# An antibody Fv against a helix-and-loop surface of arginyl-tRNA synthetase

The surface covered by the antibody was built mainly from two helical stretches and the loop between them, with a strand and another loop at its edge. It mixed basic and acidic side chains with exposed nonpolar ones. It belonged to arginyl-tRNA synthetase from Bacillota, the enzyme that attaches arginine to its tRNA.

Target sequence, possibly a single domain of the enzyme: MDTKRTIAERIQTIVPELDQEQIVNLLEIPKNSDMGDLAFPAFSLARILRKAPQMIAADIAEKLDKTGFEKIEAVGPYINFFLDKKASLLMF

Starting Fv: VH: DVQLQESGPSLVKPSQTLSLTCSVTGDSITSDSWSWIRKFPGNRLEYMGFVSSLGVTGYNPSLKSRISITRDTSKNQYYLDLNSVTTEDTATYYCANSLLDYWGQGTLVTVSA VL: DIVLTQSPATLSVTPGNSVSLSCRASQSVEDLLHWYQQKSHESPRLLIKYADELNSGIPSRFSGSGSGTDFTLSINSVETEDFGMYFCQQNYGNTITFGGGTKLEIK

Computed backbone of the complex, before any changes:
């Protein structure tokens, strides 16, 4: 299971209104690596969840299972995922 | 429906902490996120920050060193603390829900010696 | 921060006429642009959400249009109760921001 599908499973547990394929398609690779390895744009959920994107991002980032990530943090309307670099290097 | 009401002092001295309470009725504060907004003389609105349904906070960067938003779920209330106020913090303070479609009536806070 | 520039600052209109109020964003906010009315001594009242969706209980003479950076609030056949301040608000960027407002006043 790739990283995008792991994220999609965990987000869907919190937001069952989306299926995993929709979540995978919404995940972005940030152009600035300081913003993580993957990002999820919470503004796509504003109408569904009836909340401001920034608040959606804050709540999902708090709820998410962070196992396997260095960190998961909300920045404005985005949830930024930082991959665990040590886990990636264990393949030596 | 959701109703919000601000309460607190109408006069605060410079360098003190401005402390306000928002009382929420008609919904649990854990079912939504809740905001503080202020309106300065001259009709300029400023979004101050929020506390989420899980108690996570987000603040306007211009206020980040001075602002604290907290809540008490047993009282169904959330709070604004703004430290080290000056006369430039004189404004009408509003509480509101996450989409800013339910607002309190607002409370004028004057910062004056 | 995303700056919302509202124009005109003041708009004088005779009741019964139609008006349009402009809000321009410094960068795209997609459709996460909302419109509020605030009368003297009242709290802001949400009129239009997501650029073009009329909020519940708002008269149909109000409508919104636009996306990205250019947005318009239209009032068809202004009534005396419509005079007051109008603000746009975005919640797309890192910080939620408001426009500077348009005062709608009787001509």
């Amino acid at each position: 299971m790739d990283t995008k599908r792991t994220i999609a499973e965990r987000i869907q547990t919190i937001v069952p209104e989306l299926d995993q394929e929709q979540i995978v398609n919404l995940l972005e690779i940030p152009k600035n690596s300081d913003m993580g390895d993957l990002a999820f744009p919470a503004f796509s959920l504003a109408r569904i969840l009836r909340k401001a994107p920034q608040m959606i991002a804050a709540d999902i980032a708090e709820k998410l299972d962070k196992t396997g990530f260095e960190k998961i943090e909300a920045v404005g309307p985005y949830i930024n995922f930082f991959l665990d670099k040590k886990a990636s290097l264990l393949m030596f | 429906d959701v109703q919000l009401q601000e309460s607190g002092p109408s006069l605060v001295k410079p360098s003190q902490t401005l402390s306000l309470t928002c009382s929420v009725t008609g919904d649990s504060i854990t079912s939504d996120s809740w905001s503080w907004i202020r309106k300065f003389p001259g009709n300029r609105l400023e979004y101050m920050g929020f506390v989420s349904s899980l108690g996570v906070t987000g603040y306007n960067p211009s206020l980040k060193s001075r602002i604290s938003i907290t809540r008490d779920t047993s009282k169904n209330q959330y709070y604004l603390d703004l430290n080290s106020v000056t006369t430039e913090d004189t404004a009408t303070y509003y509480c509101a829900n996450s989409l800013l479609d339910y607002w309190g009536q607002g409370t004028l806070v004057t910062v004056s010696a | 921060d995303i700056v919302l520039t509202q124009s005109p600052a003041t708009l004088s209109v005779t009741p019964g006429n139609s008006v349009s109020l402009s809000c321009r964003a410094s960068q795209s906010v997609e459709d996460l642009l909302h419109w509020y009315q605030q009368k003297s001594h009242e709290s802001p009242r949400l009129l239009i959400k997501y650029a073009d969706e009329l909020n519940s209980g708002i008269p149909s003479r109000f409508s919104g249009s636009g996306s990205g950076t250019d947005f318009t609030l239209s009032i068809n056949s202004v009534e005396t109760e419509d005079f007051g301040m109008y603000f746009c608000q975005q919640n797309y960027g890192n910080t939620i921001t408001f426009g500077g407002g348009t005062k709608l006043e009787i001509k």

Every effect on binding described here, like every structure, was computed rather than measured. Antibody residues are marked HC (heavy chain) or LC (light chain), and unmarked residues belong to the target. Numbering runs sequentially along each chain and follows no antibody scheme. A script chose the replacements, always applying them to the best design so far.

## LC Asn91Ile and LC Ile96Tyr

LC Asn91Ile and LC Ile96Tyr, both in CDR-L3, left predicted binding about the same. The starting Fv could not be placed reliably on the target, so there were no old contacts to compare. LC Ile91 lay against the target's Ala52 and Pro53, and LC Tyr96 against Ala52, Gln54 and Met55. These contacts brought no evident advantage, and the starting design was kept.

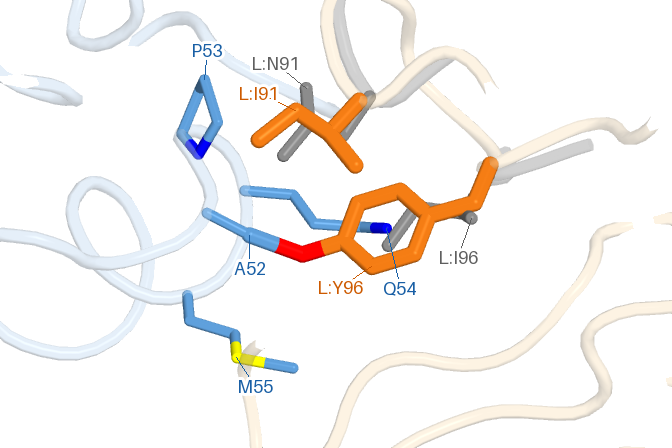
LC Asn91Ile and LC Ile96Tyr beside target Ala52, Pro53, Gln54 and Met55, with old side chains gray, new ones orange and target residues blue. Throughout, dashed lines are the polar contacts of just the one model drawn; a bond that most other predictions lack is treated as absent in the text.

## HC Leu99Pro and LC Tyr50Phe

Combining HC Leu99Pro in CDR-H3 with LC Tyr50Phe in CDR-L2 was predicted to boost binding. Unlike its parent, this design had a definite placement. LC Phe50 rested against Ala46, Arg47 and Arg50, and its backbone hydrogen-bonded to Arg47, while HC Pro99 only grazed Arg50. A ring without a hydroxyl may have suited the alanine and the arginines' hydrocarbon stems, or proline may have stiffened its loop. Neither was tested alone, and both were carried forward.

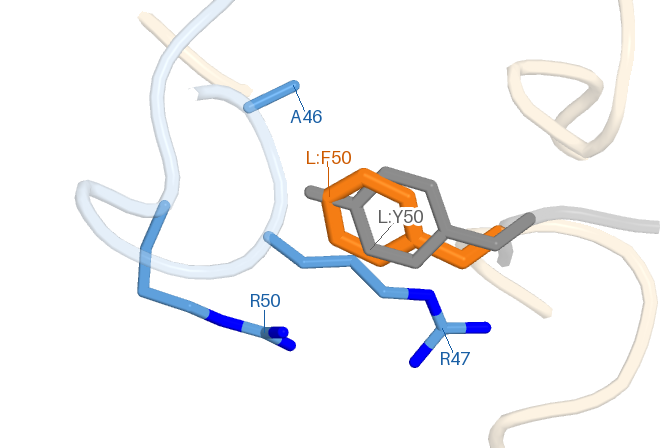
LC Tyr50Phe beside target Ala46, Arg47 and Arg50.

## HC Ser52Thr and LC Tyr92Gln

With HC Ser52Thr in CDR-H2 and LC Tyr92Gln in CDR-L3, the design was about as likely to bind, by the model. Threonine preserved serine's hydrogen bond to Asp59 and added packing against Met55 and Asp59, but neighboring HC Ser53 lost its bond to that aspartate. LC Gln92 met Phe43 as the tyrosine had. Gains and losses may have cancelled, and neither replacement was retained.

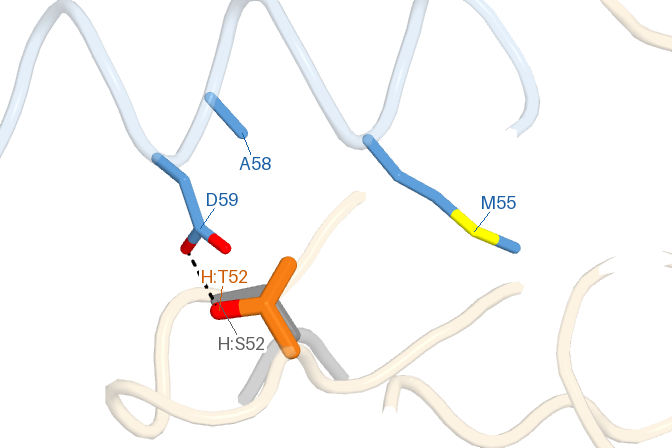
HC Ser52Thr beside target Met55, Ala58 and Asp59.

## HC Ser53Ala and LC Asp52Tyr

HC Ser53Ala in CDR-H2 and LC Asp52Tyr in CDR-L2 made no appreciable difference to predicted binding. Alanine, lacking a hydroxyl, gave up the hydrogen bond to Asp59, and tyrosine exchanged a salt bridge with Arg47 for a hydrogen bond. Neither original interaction seemed indispensable here. The best design so far stood.

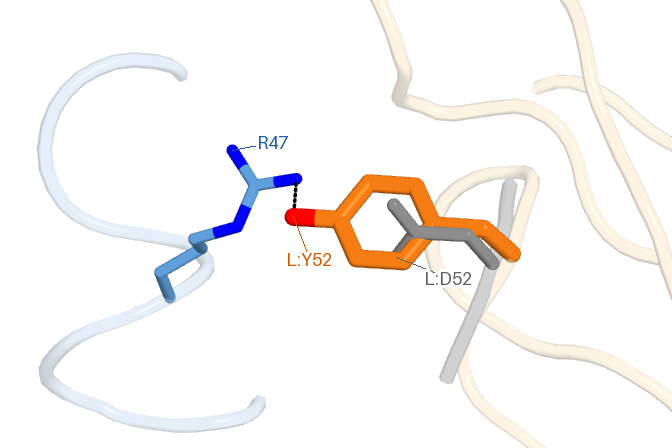
LC Asp52Tyr beside target Arg47.

## LC Leu32Glu and LC Asn94Asp

After LC Leu32Glu in CDR-L1 and LC Asn94Asp in CDR-L3, modelled binding was essentially unchanged. Glutamate kept leucine's contact with Phe43 and also reached Pro53. Where LC Asn94 had leaned on Gly76, aspartate merely brushed Gln54 and the stretch from Val75 to Pro77, and LC Phe50 also parted from Arg50. The pair was set aside.

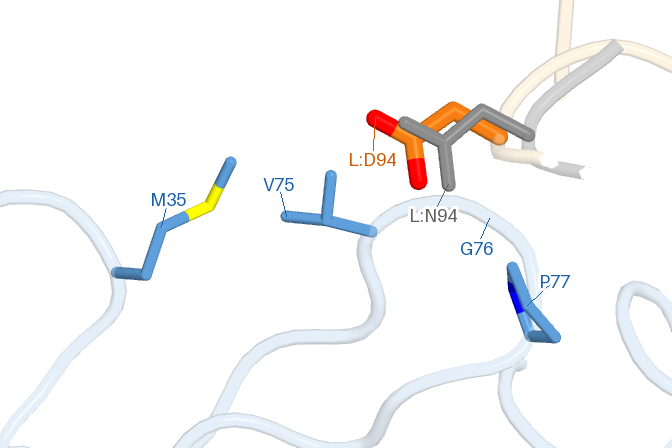
LC Asn94Asp beside target Met35, Val75, Gly76 and Pro77.

## LC Leu32Phe

LC Leu32Phe alone was predicted to boost binding greatly. Leucine had engaged only Phe43, whereas phenylalanine spanned Phe43, Ala46 and Pro53. These residues formed a nonpolar patch, which a broad aromatic ring probably covered better than leucine or the charged glutamate could.

The surroundings shifted too. HC Ser98 gained contact with Lys51, and Arg50 traded its salt bridge with LC Glu53 for one with HC Asp101. LC Phe50 lost its contact with Arg50 and its backbone bond to Arg47. This became the best design so far.

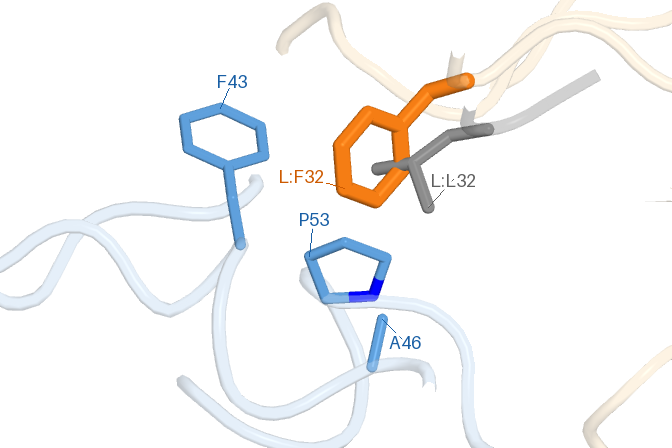
LC Leu32Phe beside target Phe43, Ala46 and Pro53.

## HC Ser98Leu and LC Asn91Met

The design with HC Ser98Leu in CDR-H3 and LC Asn91Met in CDR-L3 was far less likely to bind, by the model. HC Ser98 had hydrogen-bonded to the backbone of Arg50 and touched Lys51 and Met55. Leucine offered only packing, against Ala52 and Met55. LC Met91 retained the Ala52 contact and the backbone bond to Gln54 but lost Pro53.

Although LC Glu53 regained Arg50, HC Asp101 lost it, HC Ser53 lost its bond to Asp59, and HC Leu54 left Glu62. Such scattered losses suggested that added bulk had displaced the heavy chain. Both replacements were dropped.

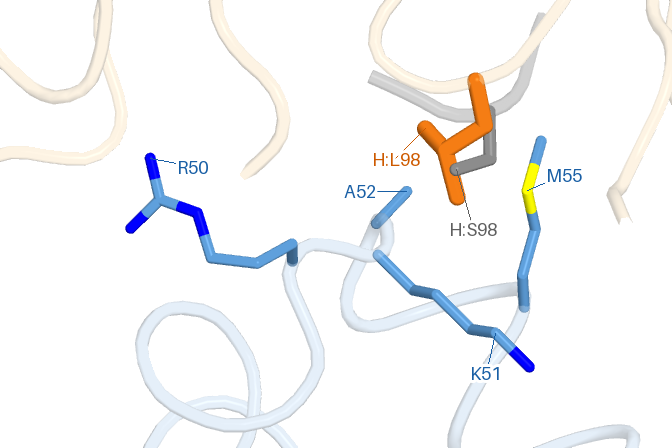
HC Ser98Leu beside target Arg50, Lys51, Ala52 and Met55.

## HC Ser98Gly

On its own, HC Ser98Gly was predicted to diminish binding. Without a side chain, the residue lost the bond to the Arg50 backbone and scarcely reached Ala52 and Met55, while LC Asn91 slipped off Pro53. Serine was retained, and its advantage probably lay in a hydroxyl compact enough to approach the target's main chain.

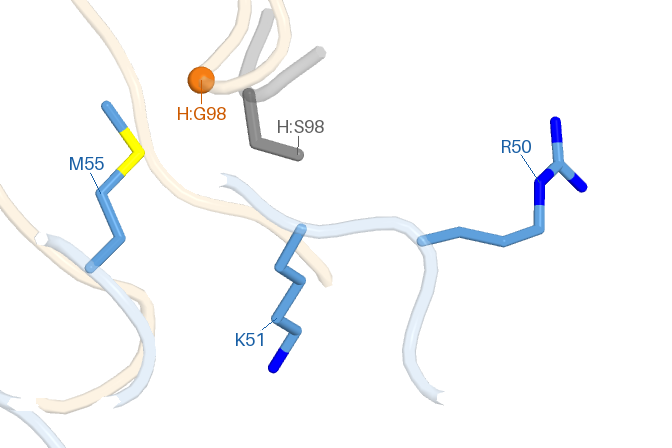
HC Ser98Gly beside target Arg50, Lys51 and Met55.

## HC Ser35Leu and LC Gly93Gln

Together, HC Ser35Leu in CDR-H1 and LC Gly93Gln in CDR-L3 sharply diminished predicted binding. Leucine pressed against Met55, which serine had hardly reached. Glutamine met Pro77, but glycine's backbone hydrogen bond to Gln54 disappeared. HC Ser98 also lost Lys51 and Met55, and LC Asn94 lost Gly76. Glycine may have allowed a loop shape that glutamine could not, or leucine may have crowded the interface. Neither was kept.

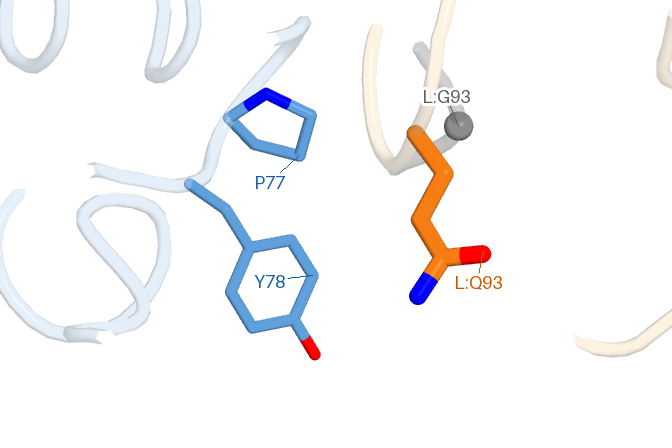
LC Gly93Gln beside target Pro77 and Tyr78.

## HC Phe50Trp

HC Phe50Trp in CDR-H2 was neutral for predicted binding. Tryptophan covered Gln54, Met55 and Ala58 just as phenylalanine had. This helix face apparently accepted a larger ring without rewarding it, and phenylalanine stayed.

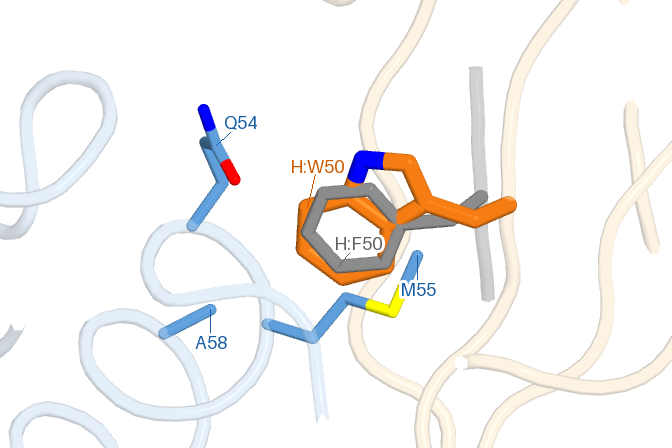
HC Phe50Trp beside target Gln54, Met55 and Ala58.

## LC Asp31Met

LC Asp31Met in CDR-L1 made the design less likely to bind, by the model. Aspartate had formed a salt bridge with Arg47, whereas uncharged methionine found no lasting partner, and adjacent LC Phe32 lost Ala46. The charge pair may therefore also have helped seat the neighboring ring. Aspartate was kept.

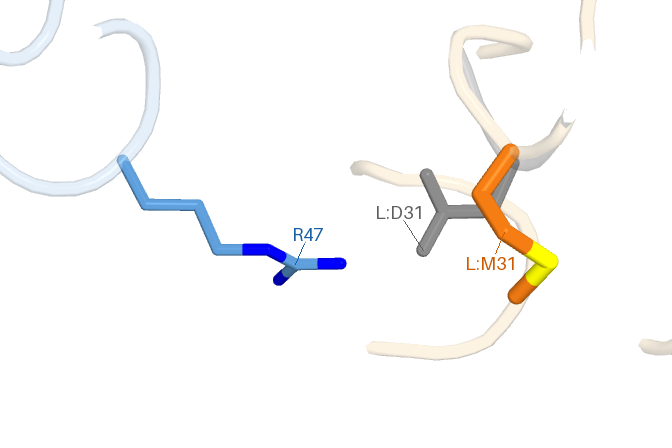
LC Asp31Met beside target Arg47.

## LC Phe50Tyr and LC Asn94Arg

The reversion LC Phe50Tyr, paired with LC Asn94Arg, was predicted to diminish binding. Tyrosine held on to Arg47 but lost Ala46, arginine lay against Val75 in place of Gly76, and HC Ser98 lost Met55. A hydroxyl may have been unwelcome near Ala46, though the arginine could equally have been responsible. The pair was discarded.

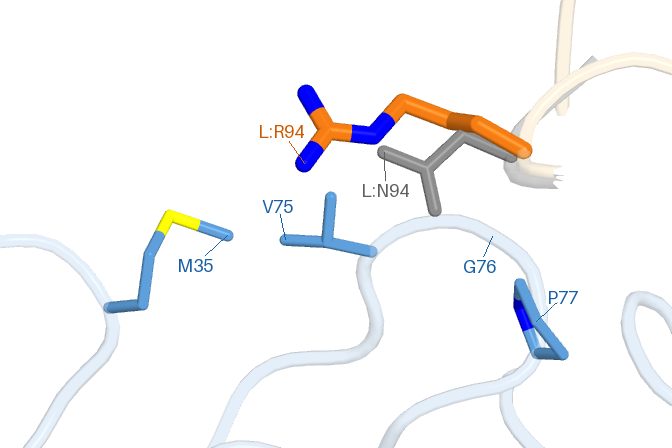
LC Asn94Arg beside target Met35, Val75, Gly76 and Pro77.

## HC Ser33Trp

With HC Ser33Trp in CDR-H1, the model made binding far less likely. Serine had touched only Met55, while tryptophan spread over Lys51, Met55, Ile56 and Asp59. HC Asp32 gained a salt bridge with Lys51, and HC Tyr47 reached Met55. In CDR-H2, however, HC Phe50 lost Gln54, and both HC Ser53 and HC Leu54 lost their hold on Asp59. For all its new contacts, the large ring probably disturbed that loop's fit, and it was not adopted.

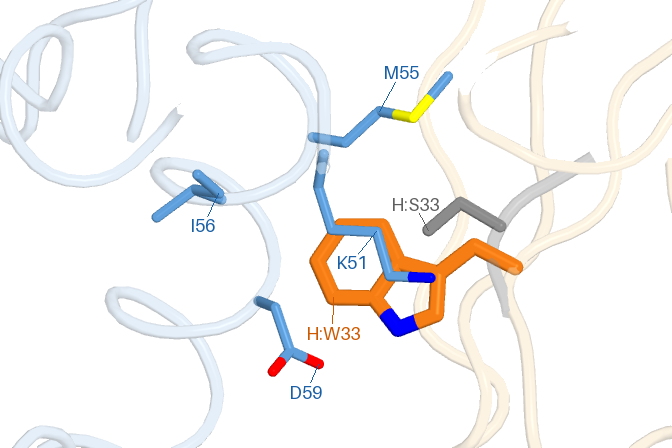
HC Ser33Trp beside target Lys51, Met55, Ile56 and Asp59.

## HC Phe50Ile and LC Phe50Tyr

HC Phe50Ile with LC Phe50Tyr was predicted to diminish binding severely. HC Phe50 had covered Gln54, Met55 and Ala58, and LC Phe50 had covered Ala46 and Arg47. The new design had no trustworthy placement, so no new contacts could explain the result. Loss of the flat HC ring was a plausible cause, but could not be separated from the added LC hydroxyl. Both phenylalanines remained.

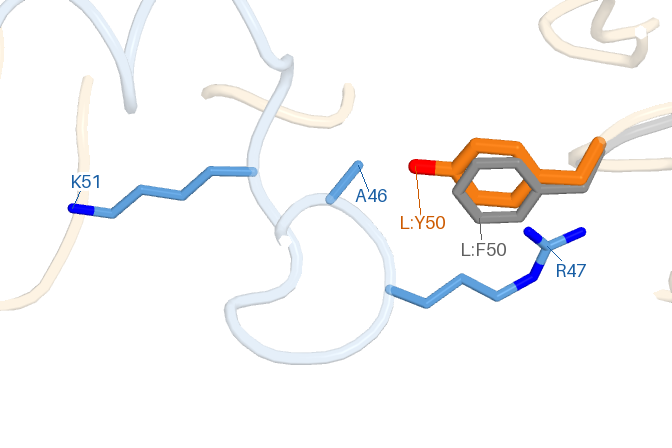
LC Phe50Tyr, laid onto the earlier design's pose, beside target Ala46, Arg47 and Lys51.

## HC Asp101His and LC Asn91Phe

HC Asp101His in CDR-H3 and LC Asn91Phe in CDR-L3 left the design less likely to bind, by the model. Phenylalanine reproduced asparagine's contacts with Ala52 and Pro53 and its backbone bond to Gln54. Histidine forfeited the salt bridge with Arg50 and made no stable contact, and HC Ser98 lost Lys51. Those losses may have mattered, as may the added bulk in CDR-L3. Neither replacement went forward.

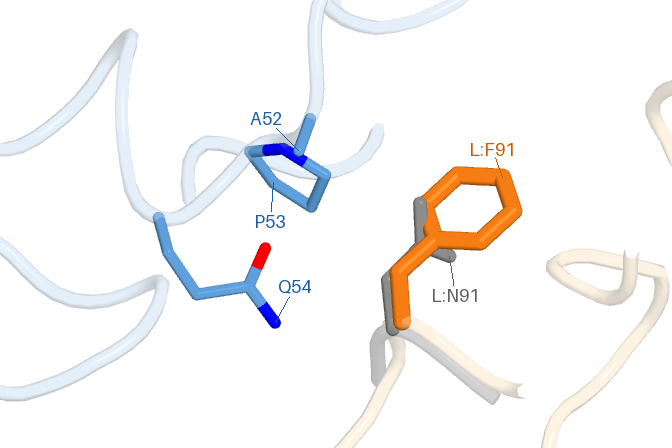
LC Asn91Phe beside target Ala52, Pro53 and Gln54.

## HC Leu54Val and LC Asn91Asp

HC Leu54Val in CDR-H2 and LC Asn91Asp in CDR-L3 were together predicted to boost binding. Valine kept leucine's contacts with Asp59, Glu62 and Lys63, and aspartate kept asparagine's with Ala52, Pro53 and Gln54. HC Ser98 gained a hydrogen bond to the backbone of Ala52.

HC Ser98 again lost Lys51 and HC Asp101 its salt bridge with Arg50, so those losses were not necessarily harmful. The new hydrogen bond may have helped, but the contacts did not reveal which replacement mattered. Both were kept.

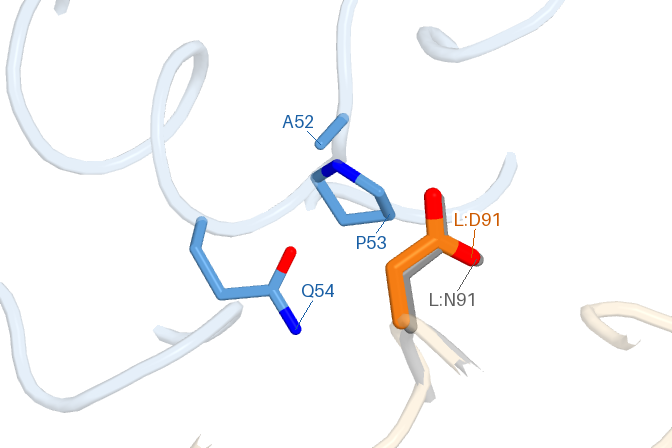
LC Asn91Asp beside target Ala52, Pro53 and Gln54.

## HC Leu54Val and Leu99Pro with LC Leu32Phe, Tyr50Phe and Asn91Asp

The design carrying these five replacements was the best overall. By the model, it was far more likely to bind than the starting Fv, and its interface was predicted with confidence.

Final Fv: VH: DVQLQESGPSLVKPSQTLSLTCSVTGDSITSDSWSWIRKFPGNRLEYMGFVSSVGVTGYNPSLKSRISITRDTSKNQYYLDLNSVTTEDTATYYCANSPLDYWGQGTLVTVSA VL: DIVLTQSPATLSVTPGNSVSLSCRASQSVEDFLHWYQQKSHESPRLLIKFADELNSGIPSRFSGSGSGTDFTLSINSVETEDFGMYFCQQDYGNTITFGGGTKLEIK

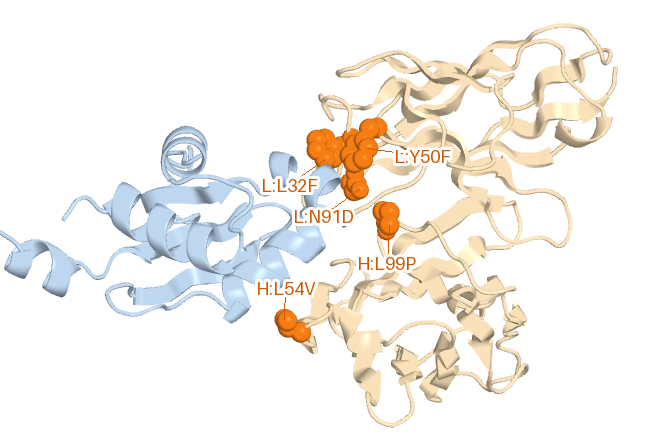
The whole final complex, with the target pale blue, the binder pale orange and side chains that differ from the start as orange spheres.

## What the predictions favored

On the light chain, the predictions favored aromatic cover for the target's Phe43, Ala46 and Pro53, supplied by LC Phe32, beside an acidic partner for Arg47, supplied by LC Asp31. Single replacements supported both. LC Phe50 against Ala46 and Arg47 was favored only on the evidence of paired replacements, as were compact LC Asp91 and LC Gly93, whose backbones bonded to Gln54.

On the heavy chain, they favored small residues near Met55: HC Ser33, and HC Ser98 with its hydrogen bond to the target's backbone. Either phenylalanine or tryptophan served at HC position 50. Hydroxyls at HC positions 52 and 53 met Asp59, though the latter appeared dispensable, and HC Val54 and HC Val56 lay along the same helix.

The predictions argued against a bulky ring at HC position 33, removal of the HC Ser98 side chain and loss of the LC Asp31 charge. Less certainly, because they were tried only in pairs, they disfavored leucine at HC position 35 or 98, isoleucine at HC position 50, tyrosine at LC position 50 and glutamine at LC position 93. Extra contact with this surface did not by itself improve predicted binding.